A binder for this site faced a problem of mixed chemistry: greasy side chains on helices and strands lay among polar and charged groups, which are costly to strip of water without offering them a partner. The target was a putative ester cyclase from the Rhizobium/Agrobacterium group, and the binder was a nanobody. All structures and binding effects here were computed, not measured, and may be mistaken.

Target sequence: MSTTNHPVVSGISEQDLQTLIRFYNAFAGQPDVLDECVTPDWQDIPLAPGQASGREGMKPLIKGFGAVFDDLKVEVLDVIGGPGRAAVRAVITGRHVAEWFGVPATGREFSLAIHEFHTLENGMLTRTYHMEDWMGWFAQVRAQPGAQAGE

Starting nanobody: EVQLVESGGGLVQAGDSLRLSCTASGRTYFIYYMAWFRQAPGKEREFVSVINIVSGITDYADSVRGRFSISADSAKNTVYLQMNSLKPEDTAVYYCAVDTVVSWKPPRPEKDYSHWGQGTQVTVSS

The predicted pose of the binder on its target:
Amino acid sequence: MSTTNHPVVSGISEQDLQTLIRFYNAFAGQPDVLDECVTPDWQDIPLAPGQASGREGMKPLIKGFGAVFDDLKVEVLDVIGGPGRAAVRAVITGRHVAEWFGVPATGREFSLAIHEFHTLENGMLTRTYHMEDWMGWFAQVRAQPGAQAGE
Amino acid sequence: EVQLVESGGGLVQAGDSLRLSCTASGRTYFIYYMAWFRQAPGKEREFVSVINIVSGITDYADSVRGRFSISADSAKNTVYLQMNSLKPEDTAVYYCAVDTVVSWKPPRPEKDYSHWGQGTQVTVSS
């Protein structure tokens, strides 16, 4: 009967949890929220092609998501933390409406799994290691002849 | 589970002001948007206002823009709706709602909201 899942949160201080809440909010078109949750020299590992390092380097990438992905949403699914560290499982959903990674607009909805490991000091993120399931994204937006995406 | 409690409703005359409040408790982590909806007798529930409690960005239905103001106290997990220049047409049960998924624009459709309060009655007599 019940199929609703909600975030599992364990082992994280309230201060660090609030920092993560701010961080993921920034990725839905609010890049200046990063000023409240990451250090100026925050390390985003790896950098995307063309992304400058640090907090300021991420802001144009966030702004650019709005032109490529329509109806973009970010949902945090798991948070497991310890002193100065957190692992996060999240998902981004949206619709592919402009060229991205060499794929012209398809109009297809997608779900992109994200796994991240953060370091925190004094309530601010200092480093993020991240992986996204871009292979799954390509499969969802680049249907082969006779294949159906999104089911 | 997130629990939402609205307060501040009542009976007032046209032109009066009221302030509603809604406090979220229980599992309040990952609340990004808090919103007000209202339902007049015999009508569908309709969007009134929303705030991103992290960034402070707001949105309003056209029928209340300029008269109603939404604000939040994130330390208390509380949202307020200041309702000025009330009209008989504002008579409704007002519901608080939350969205635990952050989206690019503040959500308006009620289907985007996962948890709802029980509502508070606002009655505006002419």
């Amino acid at each position: 009967m019940s199929t609703t899942n909600h975030p599992v949160v364990s082992g994280i201080s309230e201060q660090d949890l609030q920092t993560l809440i701010r961080f993921y909010n920034a990725f839905a078109g609010q890049p200046d929220v990063l000023d409240e949750c990451v250090t100026p020299d925050w390390q985003d590992i790896p950098l995307a092609p063309g992304q400058a390092s640090g907090r300021e380097g991420m802001k144009p990438l966030i702004k650019g998501f709005g032109a490529v992905f329509d109806d973009l949403k970010v949902e945090v699914l798991d948070v497991i933390g310890g002193p100065g560290r957190a692992a996060v499982r999240a998902v981004i959903t949206g619709r592919h409406v402009a060229e991205w990674f060499g794929v012209p607009a398809t109009g297809r909805e997608f779900s992109l799994a994200i796994h991240e490991f953060h370091t925190l000091e004094n309530g601010m993120l200092t480093r993020t290691y991240h992986m996204e399931d871009w292979m799954g994204w390509f499969a969802q937006v680049r249907a082969q002849p006779g294949a159906q995406a999104g089911e | 589970e997130v629990q939402l409690v609205e307060s501040g409703g009542g009976l007032v005359q046209a032109g009066d002001s009221l302030r509603l409040s809604c406090t979220a408790s229980g599992r309040t982590y990952f609340i990004y948007y808090m919103a007000w909806f209202r339902q007049a007798p015999g009508k569908e529930r309709e969007f009134v206002s929303v705030i991103n409690i992290v960034s402070g960005i707001t949105d309003y239905a056209d029928s209340v823009r300029g008269r109603f103001s939404i604000s939040a106290d994130s330390a208390k997990n509380t949202v307020y709706l200041q309702m000025n220049s009330l009209k008989p047409e504002d008579t409704a049960v007002y519901y608080c709602a939350v969205d635990t998924v952050v989206s690019w624009k503040p959500p308006r459709p009620e289907k985007d909201y996962s948890h709802w309060g029980q509502g508070t009655q606002v009655t505006v007599s002419s």

Numbering runs sequentially along each chain, not by an antibody scheme. Every replacement was made in the nanobody, on the best design so far, called the template.

## Proline and leucine in CDR1

The first design changed F to P at position 30 and Y to L at position 32. F30 had rested against target P7, L17, I21, V76 and V79, and Y32 against target I21 and N25. It ranked far lower than the start, with no reliable binding geometry. Proline may have distorted the loop, or leucine may have covered the helix poorly.

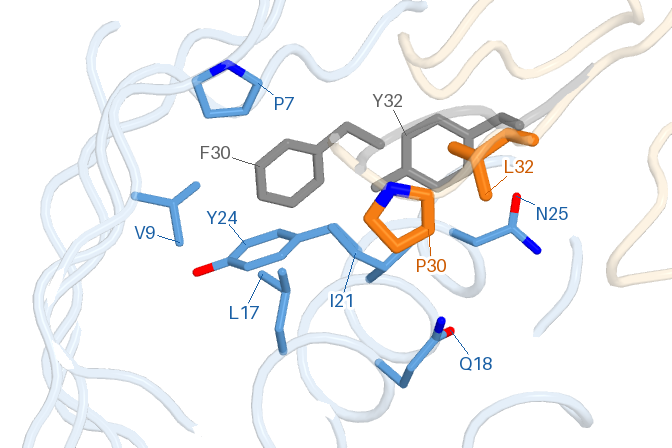
F to P at 30 and Y to L at 32 near target L17, I21 and N25, with old side chains gray, new ones orange and target residues blue. These views use one predicted model apiece and draw its polar contacts as dashes; the text follows the consensus of the predictions, so the two can differ.

## Two tyrosines

Next came F to Y at position 30, on that hydrophobic patch, and S to Y at position 103, which lay against target K73. Predicted affinity decreased sharply, and the placement became uncertain. A hydroxyl buried among hydrocarbons could have been costly, as could the bulk at 103.

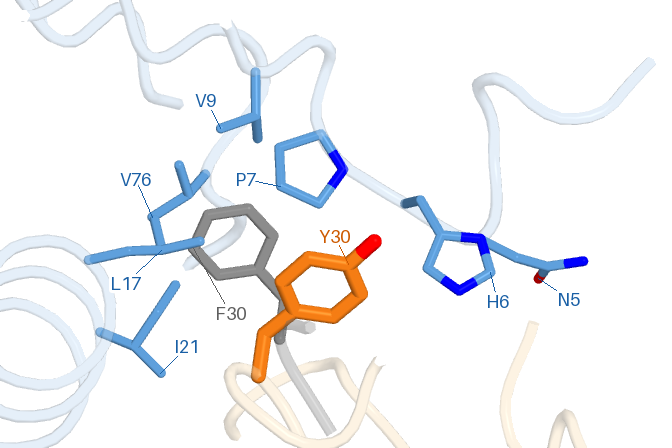
F to Y at 30, with target P7, L17, I21 and V76.

## Lysines and a leucine

This design combined R to K at position 27, F to L at position 30 and Y to K at position 32. R27 had grazed target H6, while both rings contacted target I21. It underperformed badly in silico and found no convincing pose. Putting a charge beside I21 was one plausible cost.

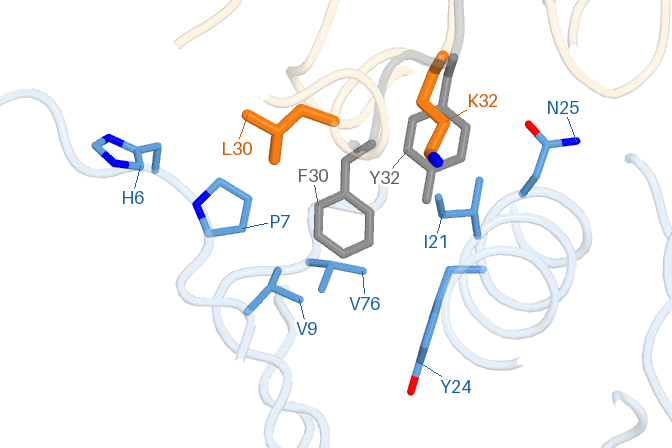
F to L at 30 and Y to K at 32, overlaid on the template's pose near target I21, N25 and V76.

## A hydroxyl and a methionine

Y to F at position 32, beside target I21 and N25, accompanied V to M at position 101, which leaned on target K73 and E75. The pair was predicted to destabilize the complex, and the pose was uncertain. Either the tyrosine hydroxyl or the compactness of valine may have mattered.

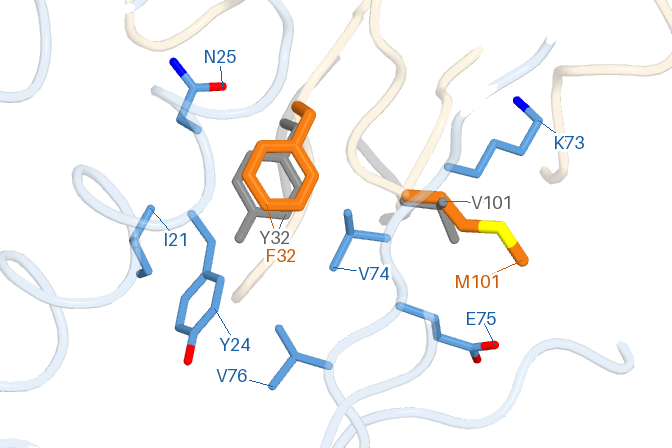
Y to F at 32 and V to M at 101, with target I21, N25, K73 and E75.

## Smaller side chains in CDR2

The replacements were I to V at position 53, which had no lasting target contact, and I to S at position 57, which touched target Q30. The design ranked higher and became the template. Neither new residue held a steady contact, but the binder's S103 went from resting on target K73 to hydrogen bonding with it. Serine may have suited an exposed spot, though the contacts offered no clear explanation.

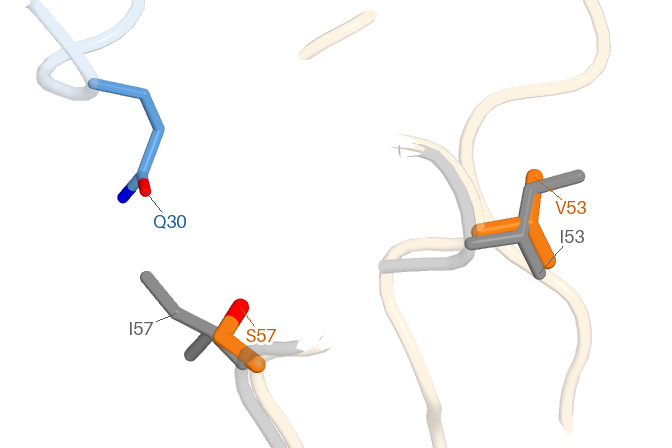
I to S at 57 and I to V at 53, with target Q30.

## Positions 27, 101 and 102

Here the changes were R to F at position 27, V to Y at position 101 and V to I at position 102. R27 had hydrogen bonded to target H6, and V101 touched target K73 and E75. V102 sat against target N25 and A28 and paired its backbone with target V74. The set was expected to hurt severely, and no dependable pose emerged. Larger side chains may have crowded that backbone pairing.

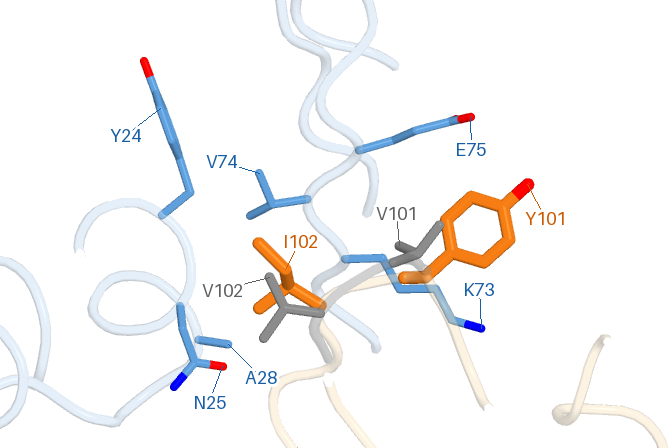
V to I at 102 and V to Y at 101, with target N25, K73, V74 and E75.

## Valine and aspartate

F to V at position 30, on the hydrophobic patch, was paired with S to D at position 55, beside target Q30. Predicted affinity increased, and both replacements entered the template. V30 reached only target P7 and I21, while D55 gained a hydrogen bond to target N25. Carboxylates are good partners for amides, so that bond may have outweighed the reduced packing.

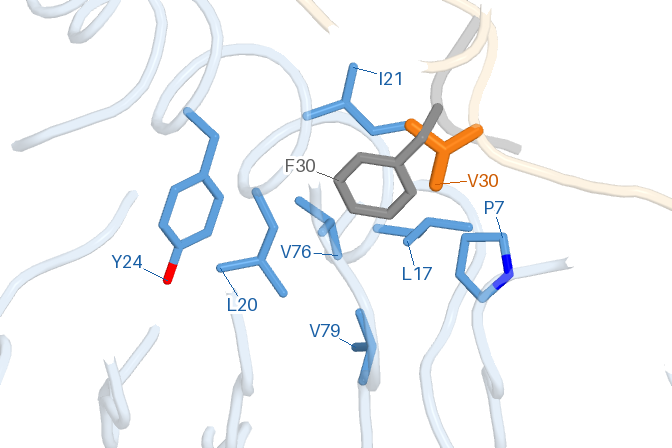
F to V at 30, with target P7, L17, I21 and V76.

## Along the helix

This design changed Y to V at position 32 and V to F at position 54. Both old residues touched target I21 and N25. Y32 also hydrogen bonded to the I21 backbone, and V54 reached target R22. The result ranked much lower, without a trustworthy pose. Valine could hardly have matched tyrosine's reach, and a ring at 54 may not have fitted.

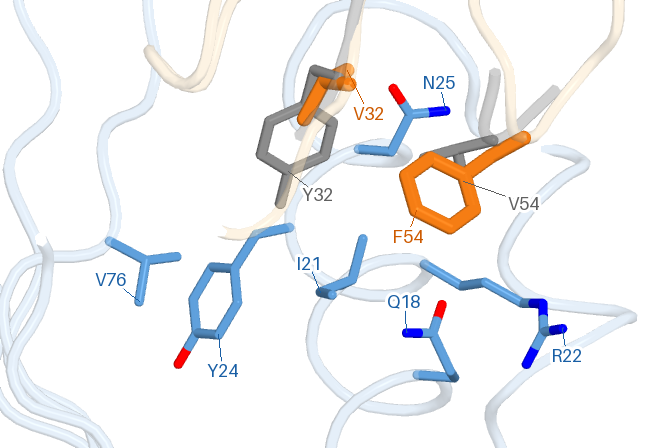
V to F at 54 and Y to V at 32, overlaid on the template's pose near target I21, R22 and N25.

## Two phenylalanines and a threonine

Y to F at position 29, V to F at position 30 and D to T at position 99 came together. Of the old residues, only V30 had steady contacts, with target P7 and I21. The design strongly outperformed the template in silico and took its place.

F29 settled on target L17, and F30 covered target V9, L17, V76 and V79, while T99 made no steady contact. The binder's V102 shifted from target N25 onto Y24 and F27. Its W104 left target A28 and F65 and gained a backbone hydrogen bond with target F27. Fuller burial of the hydrophobic patch probably contributed, but no single replacement could be credited.

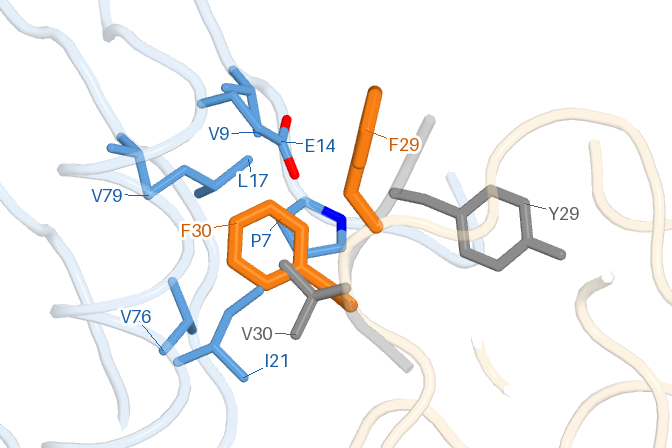
V to F at 30 and Y to F at 29, with target V9, L17, V76 and V79.

## Positions 33 and 104

Y to R at position 33, which only brushed target A28, joined W to Y at position 104. W104 had contacted target F27, G29, I62, K63, G66 and L72, with backbone hydrogen bonds to F27 and L72. Predicted affinity fell steeply, leaving the pose unresolved. Tyrosine may have been too small for the space the indole filled.

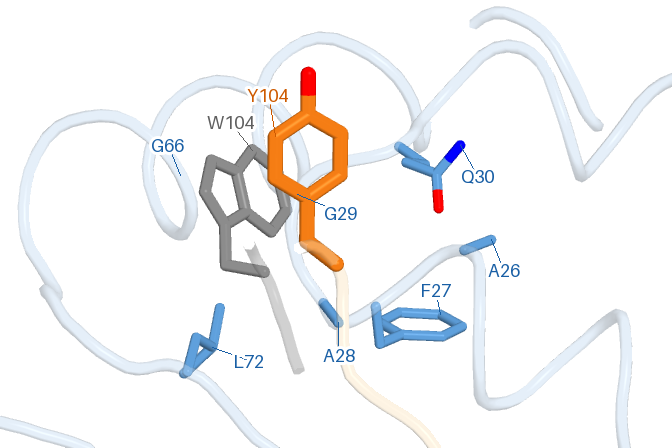
W to Y at 104, with target F27, G29, G66 and L72.

## Changes in CDR1 and CDR3

The replacements were F to Y at position 29, V to I at position 102 and W to A at position 104. F29 had touched target L17, V102 nestled among target Y24, F27, A28 and V74, and W104 spanned its broad site. The combination was predicted to destabilize the complex greatly, and it lacked a credible pose. Losing the indole was a likely cause.

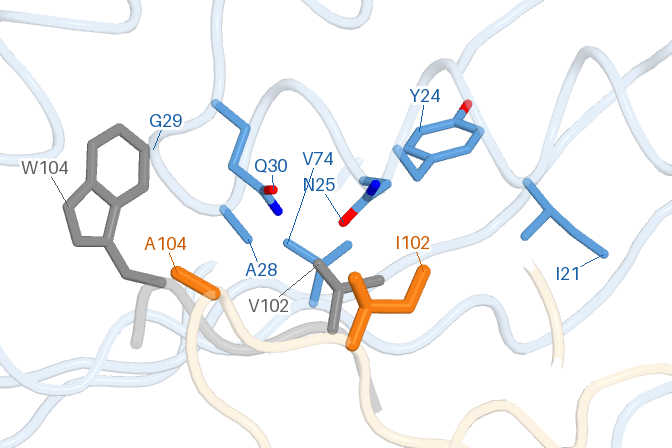
V to I at 102 and W to A at 104, with target Y24, A28, G29 and V74.

## Threonine and valine in CDR3

S to T at position 103, which skimmed target F27, A28, L72 and K73, came with H to V at position 115, which had no steady contact. The ranking was essentially unchanged, so the template stayed. T103 rested on target K73, V115 remained out of contact, and the binder's F30 added target L20. However, the binder's W104 lost its backbone bond to target F27, and its K111 approached the like charge of target K73. These small effects may have cancelled.

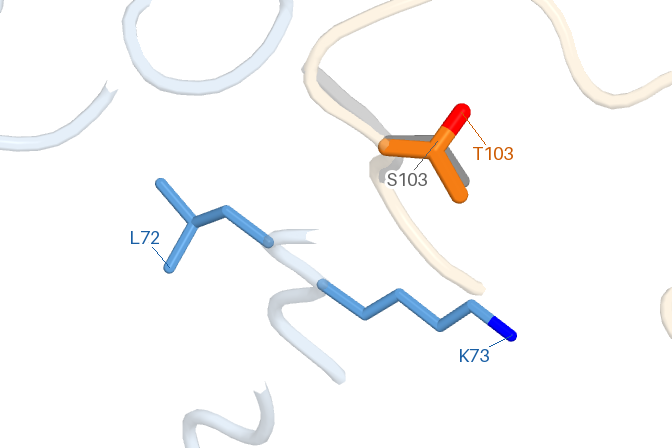
S to T at 103, with target L72 and K73.

## Around the target's N25

This design changed Y to N at position 32, N to H at position 52 and V to I at position 54. Y32 and V54 had flanked target N25, and N52 hydrogen bonded to it. It ranked far lower and could not be placed reliably. Reshaping three neighbors of one amide probably spoiled their fit.

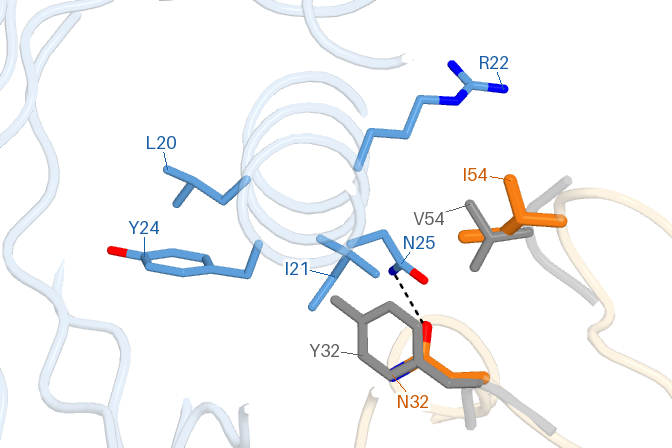
Y to N at 32 and V to I at 54, with target I21, R22 and N25.

## Positions 30, 55 and 103

F to Y at position 30 was combined with D to Y at position 55 and S to D at position 103. F30 had covered the hydrophobic patch, D55 bonded to target N25, and S103 lay lightly near target K73. In silico, the design underperformed by a wide margin, with no settled pose. A buried hydroxyl was again suspect, as was the lost carboxylate at 55.

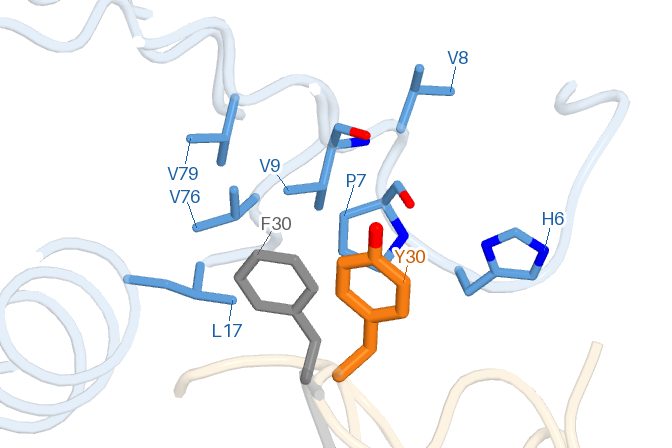
F to Y at 30, overlaid on the template's pose near target V9, L17, V76 and V79.

## A ring and a charge

F to V at position 29, which lay on target L17, accompanied D to Q at position 112, which formed a salt bridge with target K73. These replacements were expected to hurt considerably, and the geometry became uncertain. Valine may have fallen short of L17, and neutral glutamine could not preserve the ion pair.

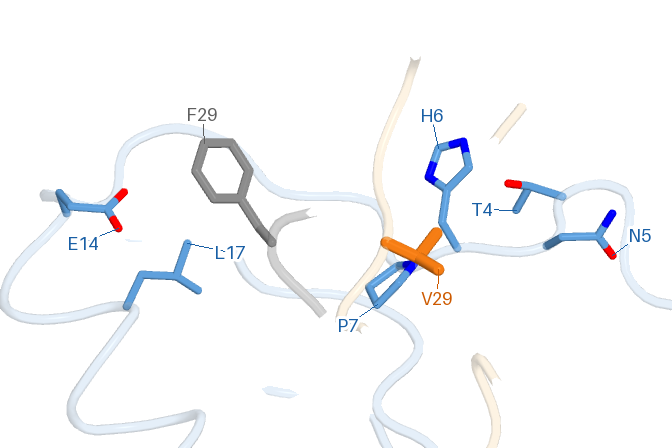
F to V at 29, overlaid on the template's pose near target P7, E14 and L17.

## Methionine and tyrosine

This design changed F to M at position 30, on the hydrophobic patch, and V to Y at position 102, among target Y24, F27, A28 and V74. Predicted affinity decreased greatly, and no clear pose remained. Tyrosine was probably too large for the valine's niche.

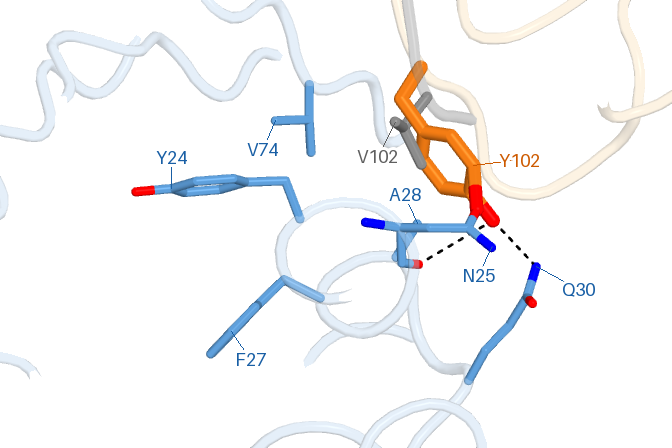
V to Y at 102, with target Y24, F27, A28 and V74.

## What the predictions favored

The best design ranked far higher than the start and had a confidently predicted interface. It carried Y to F at position 29, I to V at 53, S to D at 55, I to S at 57 and D to T at 99.

Final nanobody: EVQLVESGGGLVQAGDSLRLSCTASGRTFFIYYMAWFRQAPGKEREFVSVINVVDGSTDYADSVRGRFSISADSAKNTVYLQMNSLKPEDTAVYYCAVTTVVSWKPPRPEKDYSHWGQGTQVTVSS

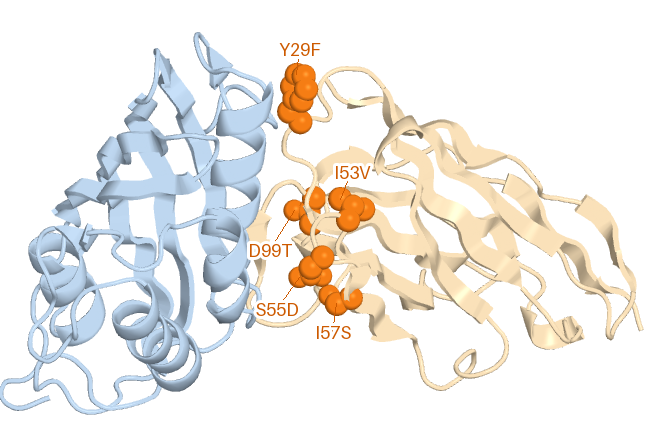
The whole final complex, with the target pale blue, the binder pale orange and side chains that differ from the start as orange spheres.

The predictions favored nonpolar rings at binder positions 29 and 30, over the patch around target L17, although valine at 30 was tolerated in one design. Around target N25, they favored tyrosine at 32, a compact valine at 54, and hydrogen-bonding side chains at 52 and 55. In CDR3, the preferred arrangement had valines at 101 and 102, a small residue at 103, a broad tryptophan at 104 and an acid at 112 facing target K73, with the backbone paired to the target at 102 and 104.

Most replacements came in groups, so individual blame remained uncertain. Still, the predictions argued against adding a hydroxyl at 30, replacing Y32, enlarging the valines at 54, 101 and 102, shrinking W104 or neutralizing D112.